Designing a minibinder for a bacterial CBS domain protein

The surface this binder covers is mostly helical, with leucine, isoleucine, valine and phenylalanine side chains bordered by polar and charged groups. It belongs to a bacterial CBS domain-containing protein.

Target sequence: MPTIRKIMKPDPITVGPEDSIQAVLELLIENRISGVPVVDADNSILGVLSEKDVLKVFYEPESDTVASIMTHDPTTVDIEAPLVDVVDCLMTHDFRRVLIHEKGKLVGLISRADIMPAILRSLLHRVG

Starting binder, 64 residues: QKESATERFRRTAEKYFQKLIKEYPDDKEIKKIYRDFLSAKSYLEMLLAAFLMHKRYRKLRKSR

Here is the predicted structure of the unmutated complex.
């Protein structure tokens, strides 16, 4: 099995907690993505903001910033963990991406599409 | 038979926009946002229009 470091997408697009919800929606549309990690100035993971989170604006009376509607405590995996921990997260949760951290700092993302070739190669070795 | 989440969102947002257009018939920004909503090609574009409409509504309510 390849390592998390080998398959992850490094340098992900991120936003800050004080960013405007409008600006983030425009970013999601422009980059054709459905969610984005939220980090502080030190790149520490604070949460995630997805299109589902934006729905909170319609029943949260003061929802002007990312922090006001973001999902806190996102599922993360340490970069030194075995790749199977990422597979487990993707299979047992309704997550499209897993945040990869190093000592709480965001270092990458892994999606199901990123991990599928590694799974298939592992299966071929078992057969052959 | 079961309406998709995107179809349900579009239907609900349309009703909301129609109410706001009636309530604020002279507001040019509401009309612009509604046109953007009708032109939206994706769920995220519809969501942006709905967000901007709600934000405009909150602003208009505060100015009475």
């Amino acid at each position: 099995m390849p390592t998390i470091r080998k398959i992850m997408k490094p340098d992900p697009i991120t936003v800050g907690p004080e960013d405007s919800i409008q600006a983030v929606l425009e970013l999601l549309i422009e980059n054709r993505i459905s969610g984005v990690p939220v980090v502080d100035a030190d790149n520490s993971i604070l949460g995630v903001l997805s299109e589902k989170d934006v729905l909170k604006v319609f029943y949260e009376p003061e929802s002007d910033t990312v922090a006001s509607i973001m999902t806190h405590d996102p599922t993360t995996v340490d970069i030194e963990a075995p790749l199977v921990d990422v597979v487990d997260c993707l299979m047992t949760h309704d997550f499209r991406r897993v945040l990869i951290h190093e000592k709480g700092k965001l270092v990458g993302l892994i999606s199901r599409a990123d991990i599928m070739p590694a799974i298939l190669r592992s299966l071929l070795h078992r057969v052959g | 038979q079961k309406e998709s989440a995107t179809e349900r969102f579009r239907r609900t947002a349309e009703k909301y926009f129609q109410k706001l257009i009636k309530e604020y018939p002279d507001d040019k920004e509401i009309k612009k946002i509604y046109r953007d909503f009708l032109s939206a090609k994706s769920y995220l574009e519809m969501l942006l229009a709905a967000f901007l409409m709600h934000k405009r509504y909150r602003k208009l309510r505060k100015s009475r």

All structures and binding outcomes here come from computation, and none is measured.

The binder's third helix lays Leu47, Leu48 and Phe51 around target Leu25, while Ala50 and His54 meet target Phe58. Each candidate edits the running best, initially the starting design, and is compared with it. Edited residues are always the binder's, and the partners they touch are the target's.

Candidate 1. Leu44 rests on target Leu28 and Ile29, while Arg58 grazes the stretch from Glu60 to Asp64. What follows from Leu44 to Ser with Arg58 to Lys?

Prediction: Computed binding holds about level, and the edits are not kept. Ser44 loses Leu28 but retains Ile29 and hydrogen-bonds to target Glu51 through both backbone and side chain; Lys58 only brushes Glu62. The polar bonds may offset the lost packing.

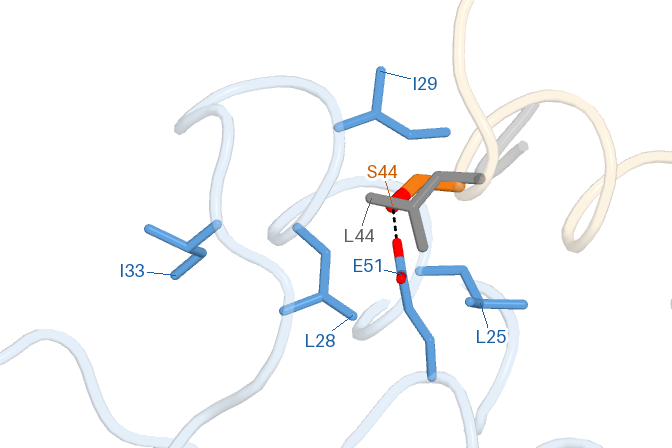
Leu44 to Ser near target Leu28, Ile29 and Glu51, with the old side chain gray, the new one orange and target residues blue. In every panel, a dashed line is a polar contact in that particular model; the text counts only contacts that most of the models share.

Candidate 2. In helix 3, Leu44 touches target Leu28 and Ile29; Leu47 touches Leu25, Glu51 and Val54; Leu48 touches Leu25 and Ile29; and Ala50 touches Phe58. How do Leu44 to Gln, Leu47 to Arg, Leu48 to Phe and Ala50 to Val fare?

Prediction: Computed binding goes down sharply, and no reliable pose emerges. Burying a charge at 47 is one plausible cause among four edits.

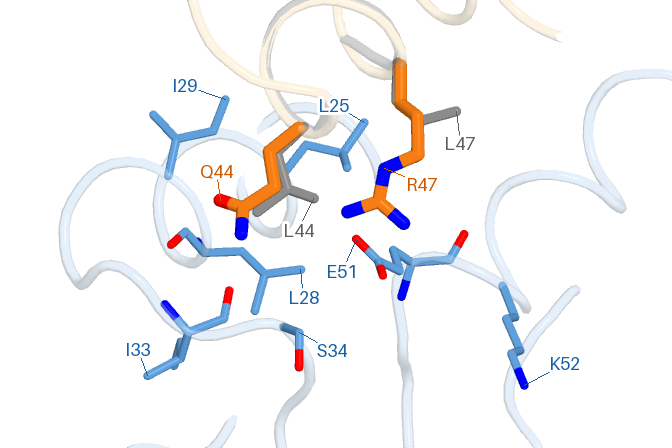
Leu47 to Arg and Leu44 to Gln, laid onto the earlier pose near target Leu25, Ile29 and Glu51.

Candidate 3. Phe51 nestles among target Ile21, Gln22, Leu25 and Val57. What if Phe51 to Trp joins Leu44 to Asn, beside Leu28 and Ile29, and Arg58 to Met, at the interface's edge?

Prediction: This is a far poorer predicted binder, with no trustworthy placement. Tryptophan may be too large for the site, though the other edits could contribute.

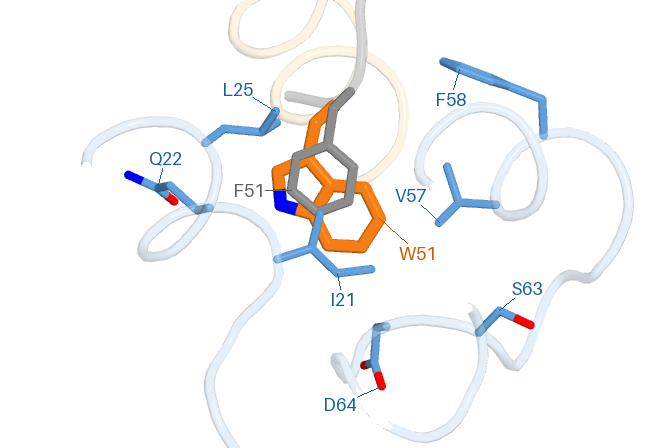
Phe51 to Trp among target Ile21, Gln22, Leu25 and Val57.

Candidate 4. Phe9, in helix 1, skims target Leu55. Leu47 meets Leu25, Glu51 and Val54, Ala50 meets Phe58, and His54 meets Val57 and Phe58. What comes of Phe9 to Trp, Leu47 to Tyr, Ala50 to Phe and His54 to Ile?

Prediction: The candidate is predicted to bind more weakly, and its pose is uncertain. New rings at 47 and 50 might crowd the interface.

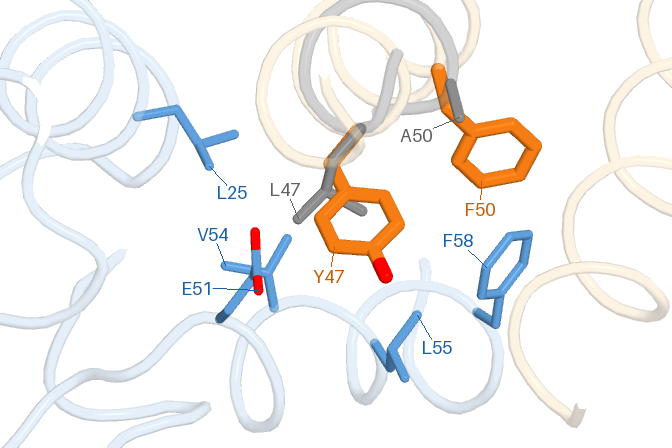
Leu47 to Tyr and Ala50 to Phe facing target Val54, Leu55 and Phe58.

Candidate 5. Phe9 and Arg58 make only glancing contacts, whereas Leu44 covers target Leu28 and Ile29 and Phe51 fills the site by Ile21 and Val57. Where do Phe9 to Leu, Leu44 to Ile, Phe51 to Arg and Arg58 to Ala lead?

Prediction: Computed binding goes far down, leaving no dependable pose. A likely contributor is arginine's charge in a largely nonpolar site.

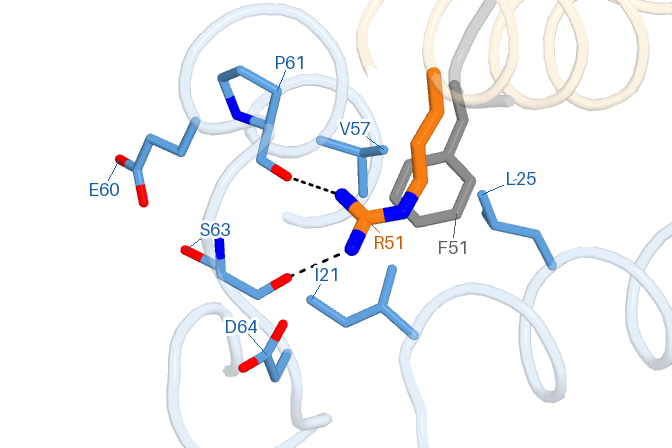
Phe51 to Arg near target Ile21, Leu25, Val57 and Asp64.

Candidate 6. Leu47 and Leu48 share target Leu25, and Ala50 lies against Phe58. What is the effect of Leu47 to Arg, Leu48 to Val and Ala50 to Pro?

Prediction: The result is a much poorer predicted binder that cannot be placed with confidence. Proline lacks the backbone NH a helix needs and may distort helix 3, while arginine again replaces a well-packed leucine.

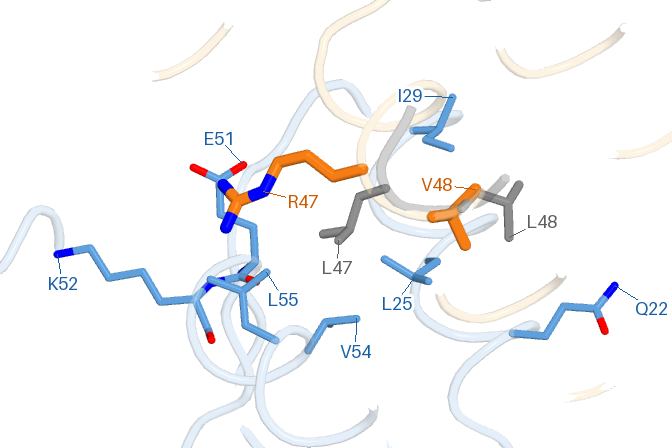
Leu47 to Arg and Leu48 to Val, laid onto the earlier pose near target Leu25, Ile29 and Val54.

Candidate 7. Ala5 and Tyr16, in helix 1, have no lasting target contact. Leu44 touches Leu28 and Ile29, and Phe51 touches Ile21, Gln22, Leu25 and Val57. What about Ala5 to Glu, Tyr16 to Trp, Leu44 to Ser and Phe51 to Tyr?

Prediction: Computed binding goes up, and all four edits enter the running best. Tyr51 keeps the ring's partners and adds a hydrogen bond to target Asp64. Ser44 again bonds to Glu51, Leu47 loses Val54, and Glu5 and Trp16 make no steady contact. The tyrosine hydroxyl plausibly helps, but it is not tested alone.

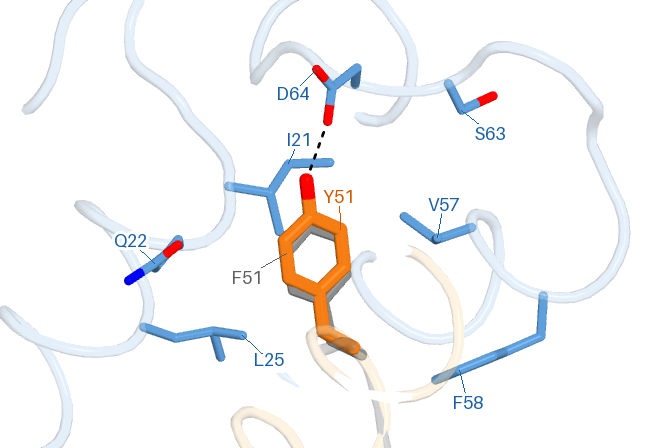
Phe51 to Tyr with target Ile21, Leu25, Val57 and Asp64.

Candidate 8. Leu48 now contacts target Gln22, Leu25 and Ile29, and Tyr51 bonds to Asp64. What do Leu48 to Phe and Tyr51 to Phe do together?

Prediction: The pair makes a poorer predicted binder and is dropped. Phe48 additionally reaches target Glu26, and binder Lys55 bonds to Gln22. However, the Asp64 bond disappears, and binder Ser44 loses both Ile29 and its backbone bond to Glu51. Either the missing hydroxyl or a helix nudged by the larger ring could be responsible.

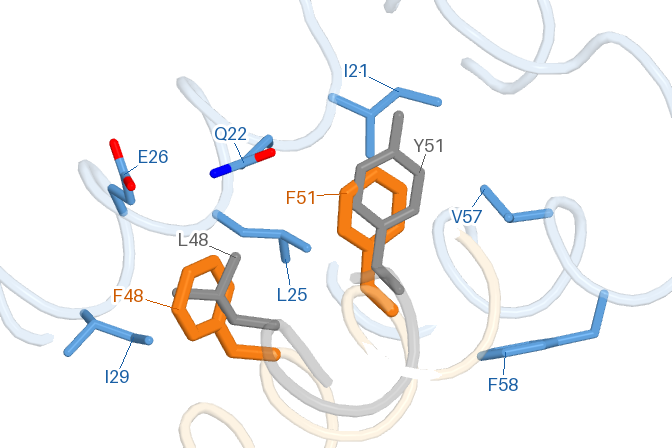
Tyr51 to Phe and Leu48 to Phe over target Gln22, Leu25, Glu26 and Ile29.

Candidate 9. Ser44 bonds to target Glu51, which Leu47 also touches; Glu45 leans on Ile29, and His54 on Phe58. How does the binder respond to Ser44 to Pro, Glu45 to Ile, Leu47 to Phe and His54 to Tyr?

Prediction: It is predicted to bind far more weakly, with no settled pose. Proline cannot donate serine's hydrogen bonds, which may be part of the cause.

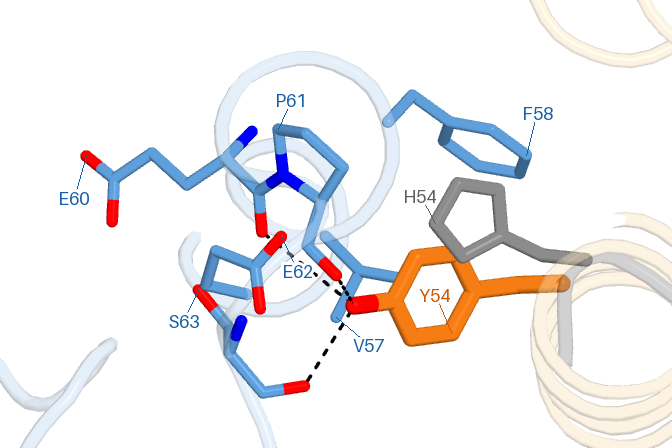
His54 to Tyr beside target Val57, Phe58 and Pro61.

Candidate 10. Leu48 sits on target Gln22, Leu25 and Ile29, Ala50 sits on Phe58, and Lys62 has no regular partner. What happens with Leu48 to Phe, Ala50 to Val and Lys62 to Ile?

Prediction: Computed binding goes down steeply, and the pose becomes unreliable. Since Phe48 still allows a pose in candidate 8, suspicion falls on Val50, whose branched side chain may not fit against Phe58.

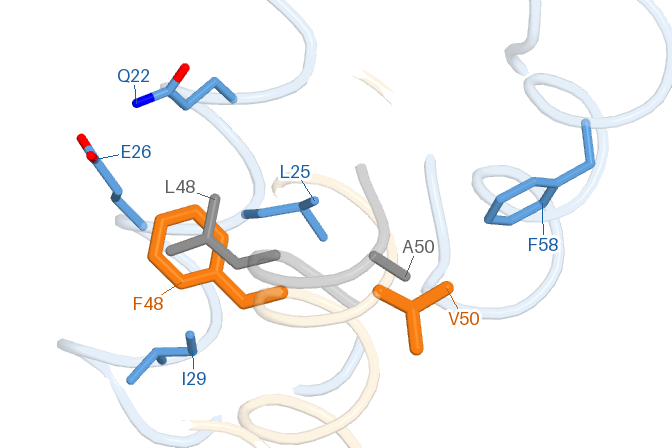
Leu48 to Phe and Ala50 to Val near target Leu25, Ile29 and Phe58.

Candidate 11. Glu45 touches target Ile29, and Leu52 touches Gln22. What do Glu45 to Leu and Leu52 to Tyr bring?

Prediction: They give a far poorer predicted binder without a credible pose. The old contacts are modest and do not explain so large a loss.

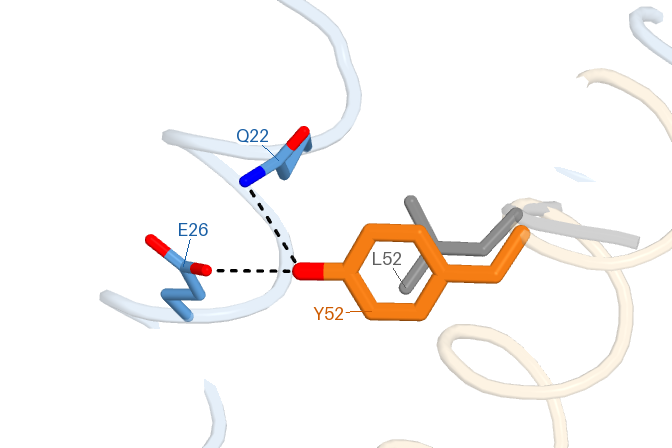
Leu52 to Tyr next to target Gln22 and Glu26.

Candidate 12. Tyr43 lies against target Glu51, while Lys2 in a loop and Lys31 in helix 2 lack steady partners. What is expected of Lys2 to Tyr, Lys31 to Leu and Tyr43 to Phe?

Prediction: This candidate is predicted to bind more tightly and becomes the running best. Phe43 still meets Glu51, and the other two remain off the interface, so their contacts leave the gain unexplained.

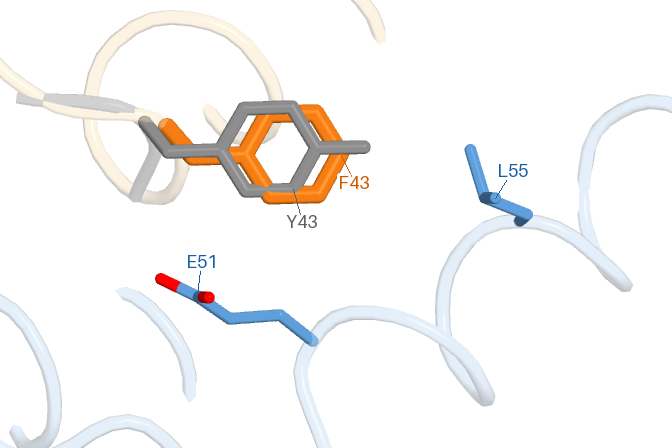
Tyr43 to Phe beside target Glu51 and Leu55.

Candidate 13. Phe43 touches target Glu51; Leu47 now spans Leu25, Glu51, Val54 and Leu55; and Lys55 grazes Gln22. How do Phe43 to Arg, Leu47 to Phe and Lys55 to Gln compare?

Prediction: Computed binding goes down a long way. Arg43 forms a salt bridge with Glu51, but Phe47 loses Leu25 and Val54, and Gln55 merely brushes Asp64. An added charge pair apparently need not compensate for lost hydrophobic packing.

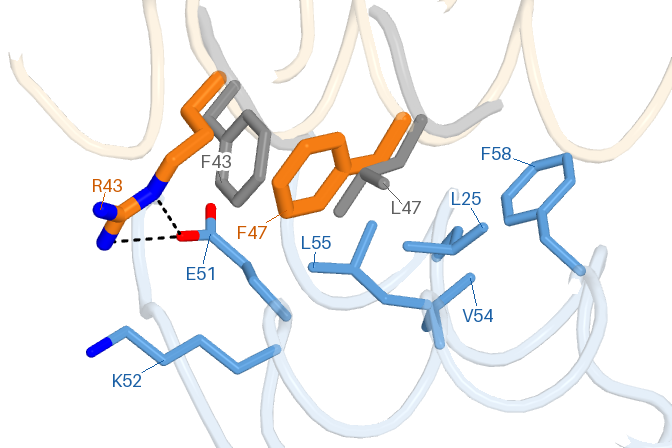
Leu47 to Phe and Phe43 to Arg around target Leu25, Glu51 and Val54.

Candidate 14. Phe9 now rests on target Leu55 and Phe58, Glu45 on Ile29, Leu52 on Gln22, and Leu47 on the patch around Val54. What results from Phe9 to Val, Glu45 to Lys, Leu47 to Val and Leu52 to Phe?

Prediction: Much weaker binding is predicted, and the placement is doubtful. The shorter valines may leave gaps, though neither is tried alone.

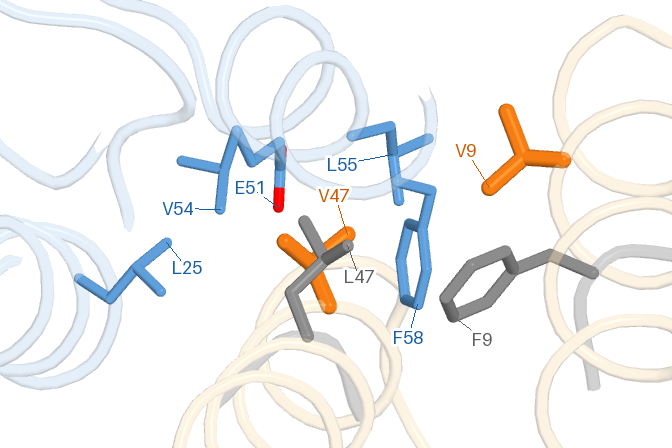
Leu47 to Val and Phe9 to Val near target Leu25, Val54, Leu55 and Phe58.

Candidate 15. Phe43 touches target Glu51, Ser44 bonds to it and touches Ile29, and Arg58 forms a salt bridge with Glu62. What of Phe43 to Met, Ser44 to Ala and Arg58 to Lys?

Prediction: Computed binding is essentially unchanged, so the running best stands. Met43 keeps Glu51, Ala44 keeps Ile29 and the backbone bond, and Lys58 has no steady partner. The serine hydroxyl and the salt bridge both seem dispensable here.

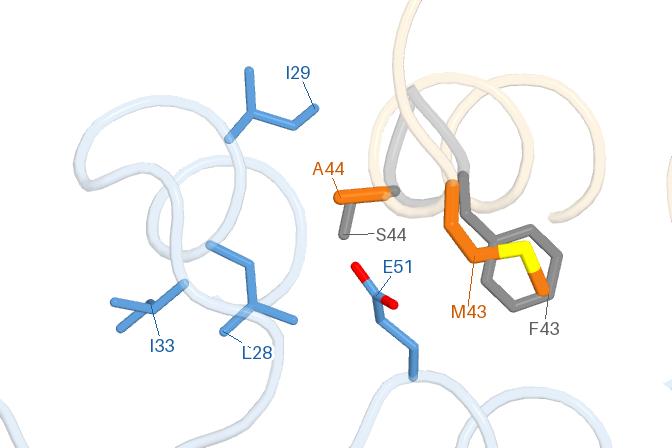
Ser44 to Ala and Phe43 to Met near target Ile29 and Glu51.

Candidate 16. Neither Ile33, in helix 2, nor Lys59, in helix 3, consistently touches the target. Where do Ile33 to Ala and Lys59 to Ala take the design?

Prediction: It is a better predicted binder, and both edits are kept. The alanines make no steady contact, but binder Glu5 now meets target Lys52 and Leu55, and Trp16 meets Phe58. A shift in helix packing may bring helix 1 closer.

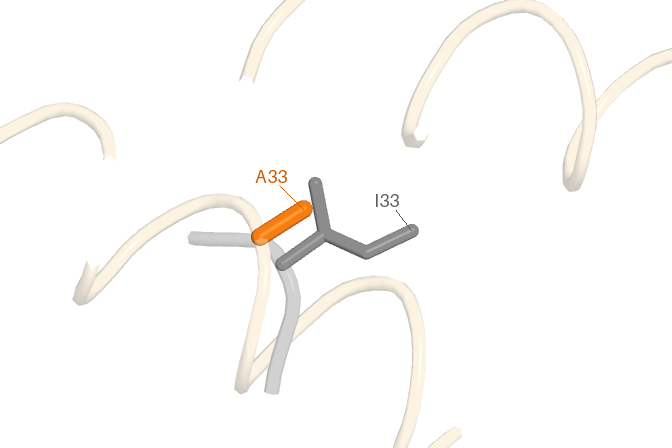
Ile33 to Ala, with no target residue close enough to be drawn.

The best design overall is candidate 16, which also carries the edits of candidates 7 and 12. It is predicted to bind far more tightly than the start, with a confidently modelled interface.

Final sequence: QYESETERFRRTAEKWFQKLIKEYPDDKEILKAYRDFLSAKSFSEMLLAAYLMHKRYRALRKSR

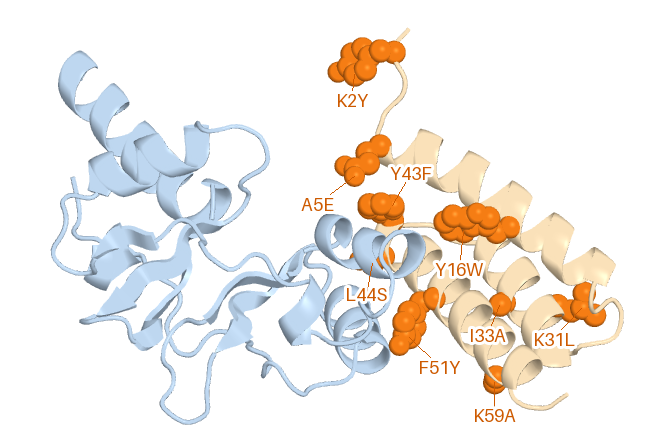
The whole final complex, with the target pale blue, the binder pale orange and side chains that differ from the start as orange spheres.

What does this target want? Because edits come in groups, each preference is an inference. The predictions favor leucines at binder positions 47 and 48 over target Leu25, a small alanine at 50 against Phe58, and a tyrosine at 51 that packs by Ile21 and Val57 while bonding to Asp64. Position 44 accepts leucine, serine or alanine, the small residues bonding to target Glu51 through the backbone, and position 43 accepts phenylalanine or methionine. Helix 1 extends the interface, with Phe9 and Trp16 on target Phe58 and Glu5 forming a salt bridge with Lys52.

The predictions argue against proline in helix 3, arginine at 47 or 51, and extra bulk at 48, 50 or 51. Every candidate that replaces Leu47, Leu48 or Ala50 is a poorer predicted binder, as is each that replaces Glu45, Leu52 or His54. The computed gains come from preserving that core while editing around it, including at positions that never touch the target.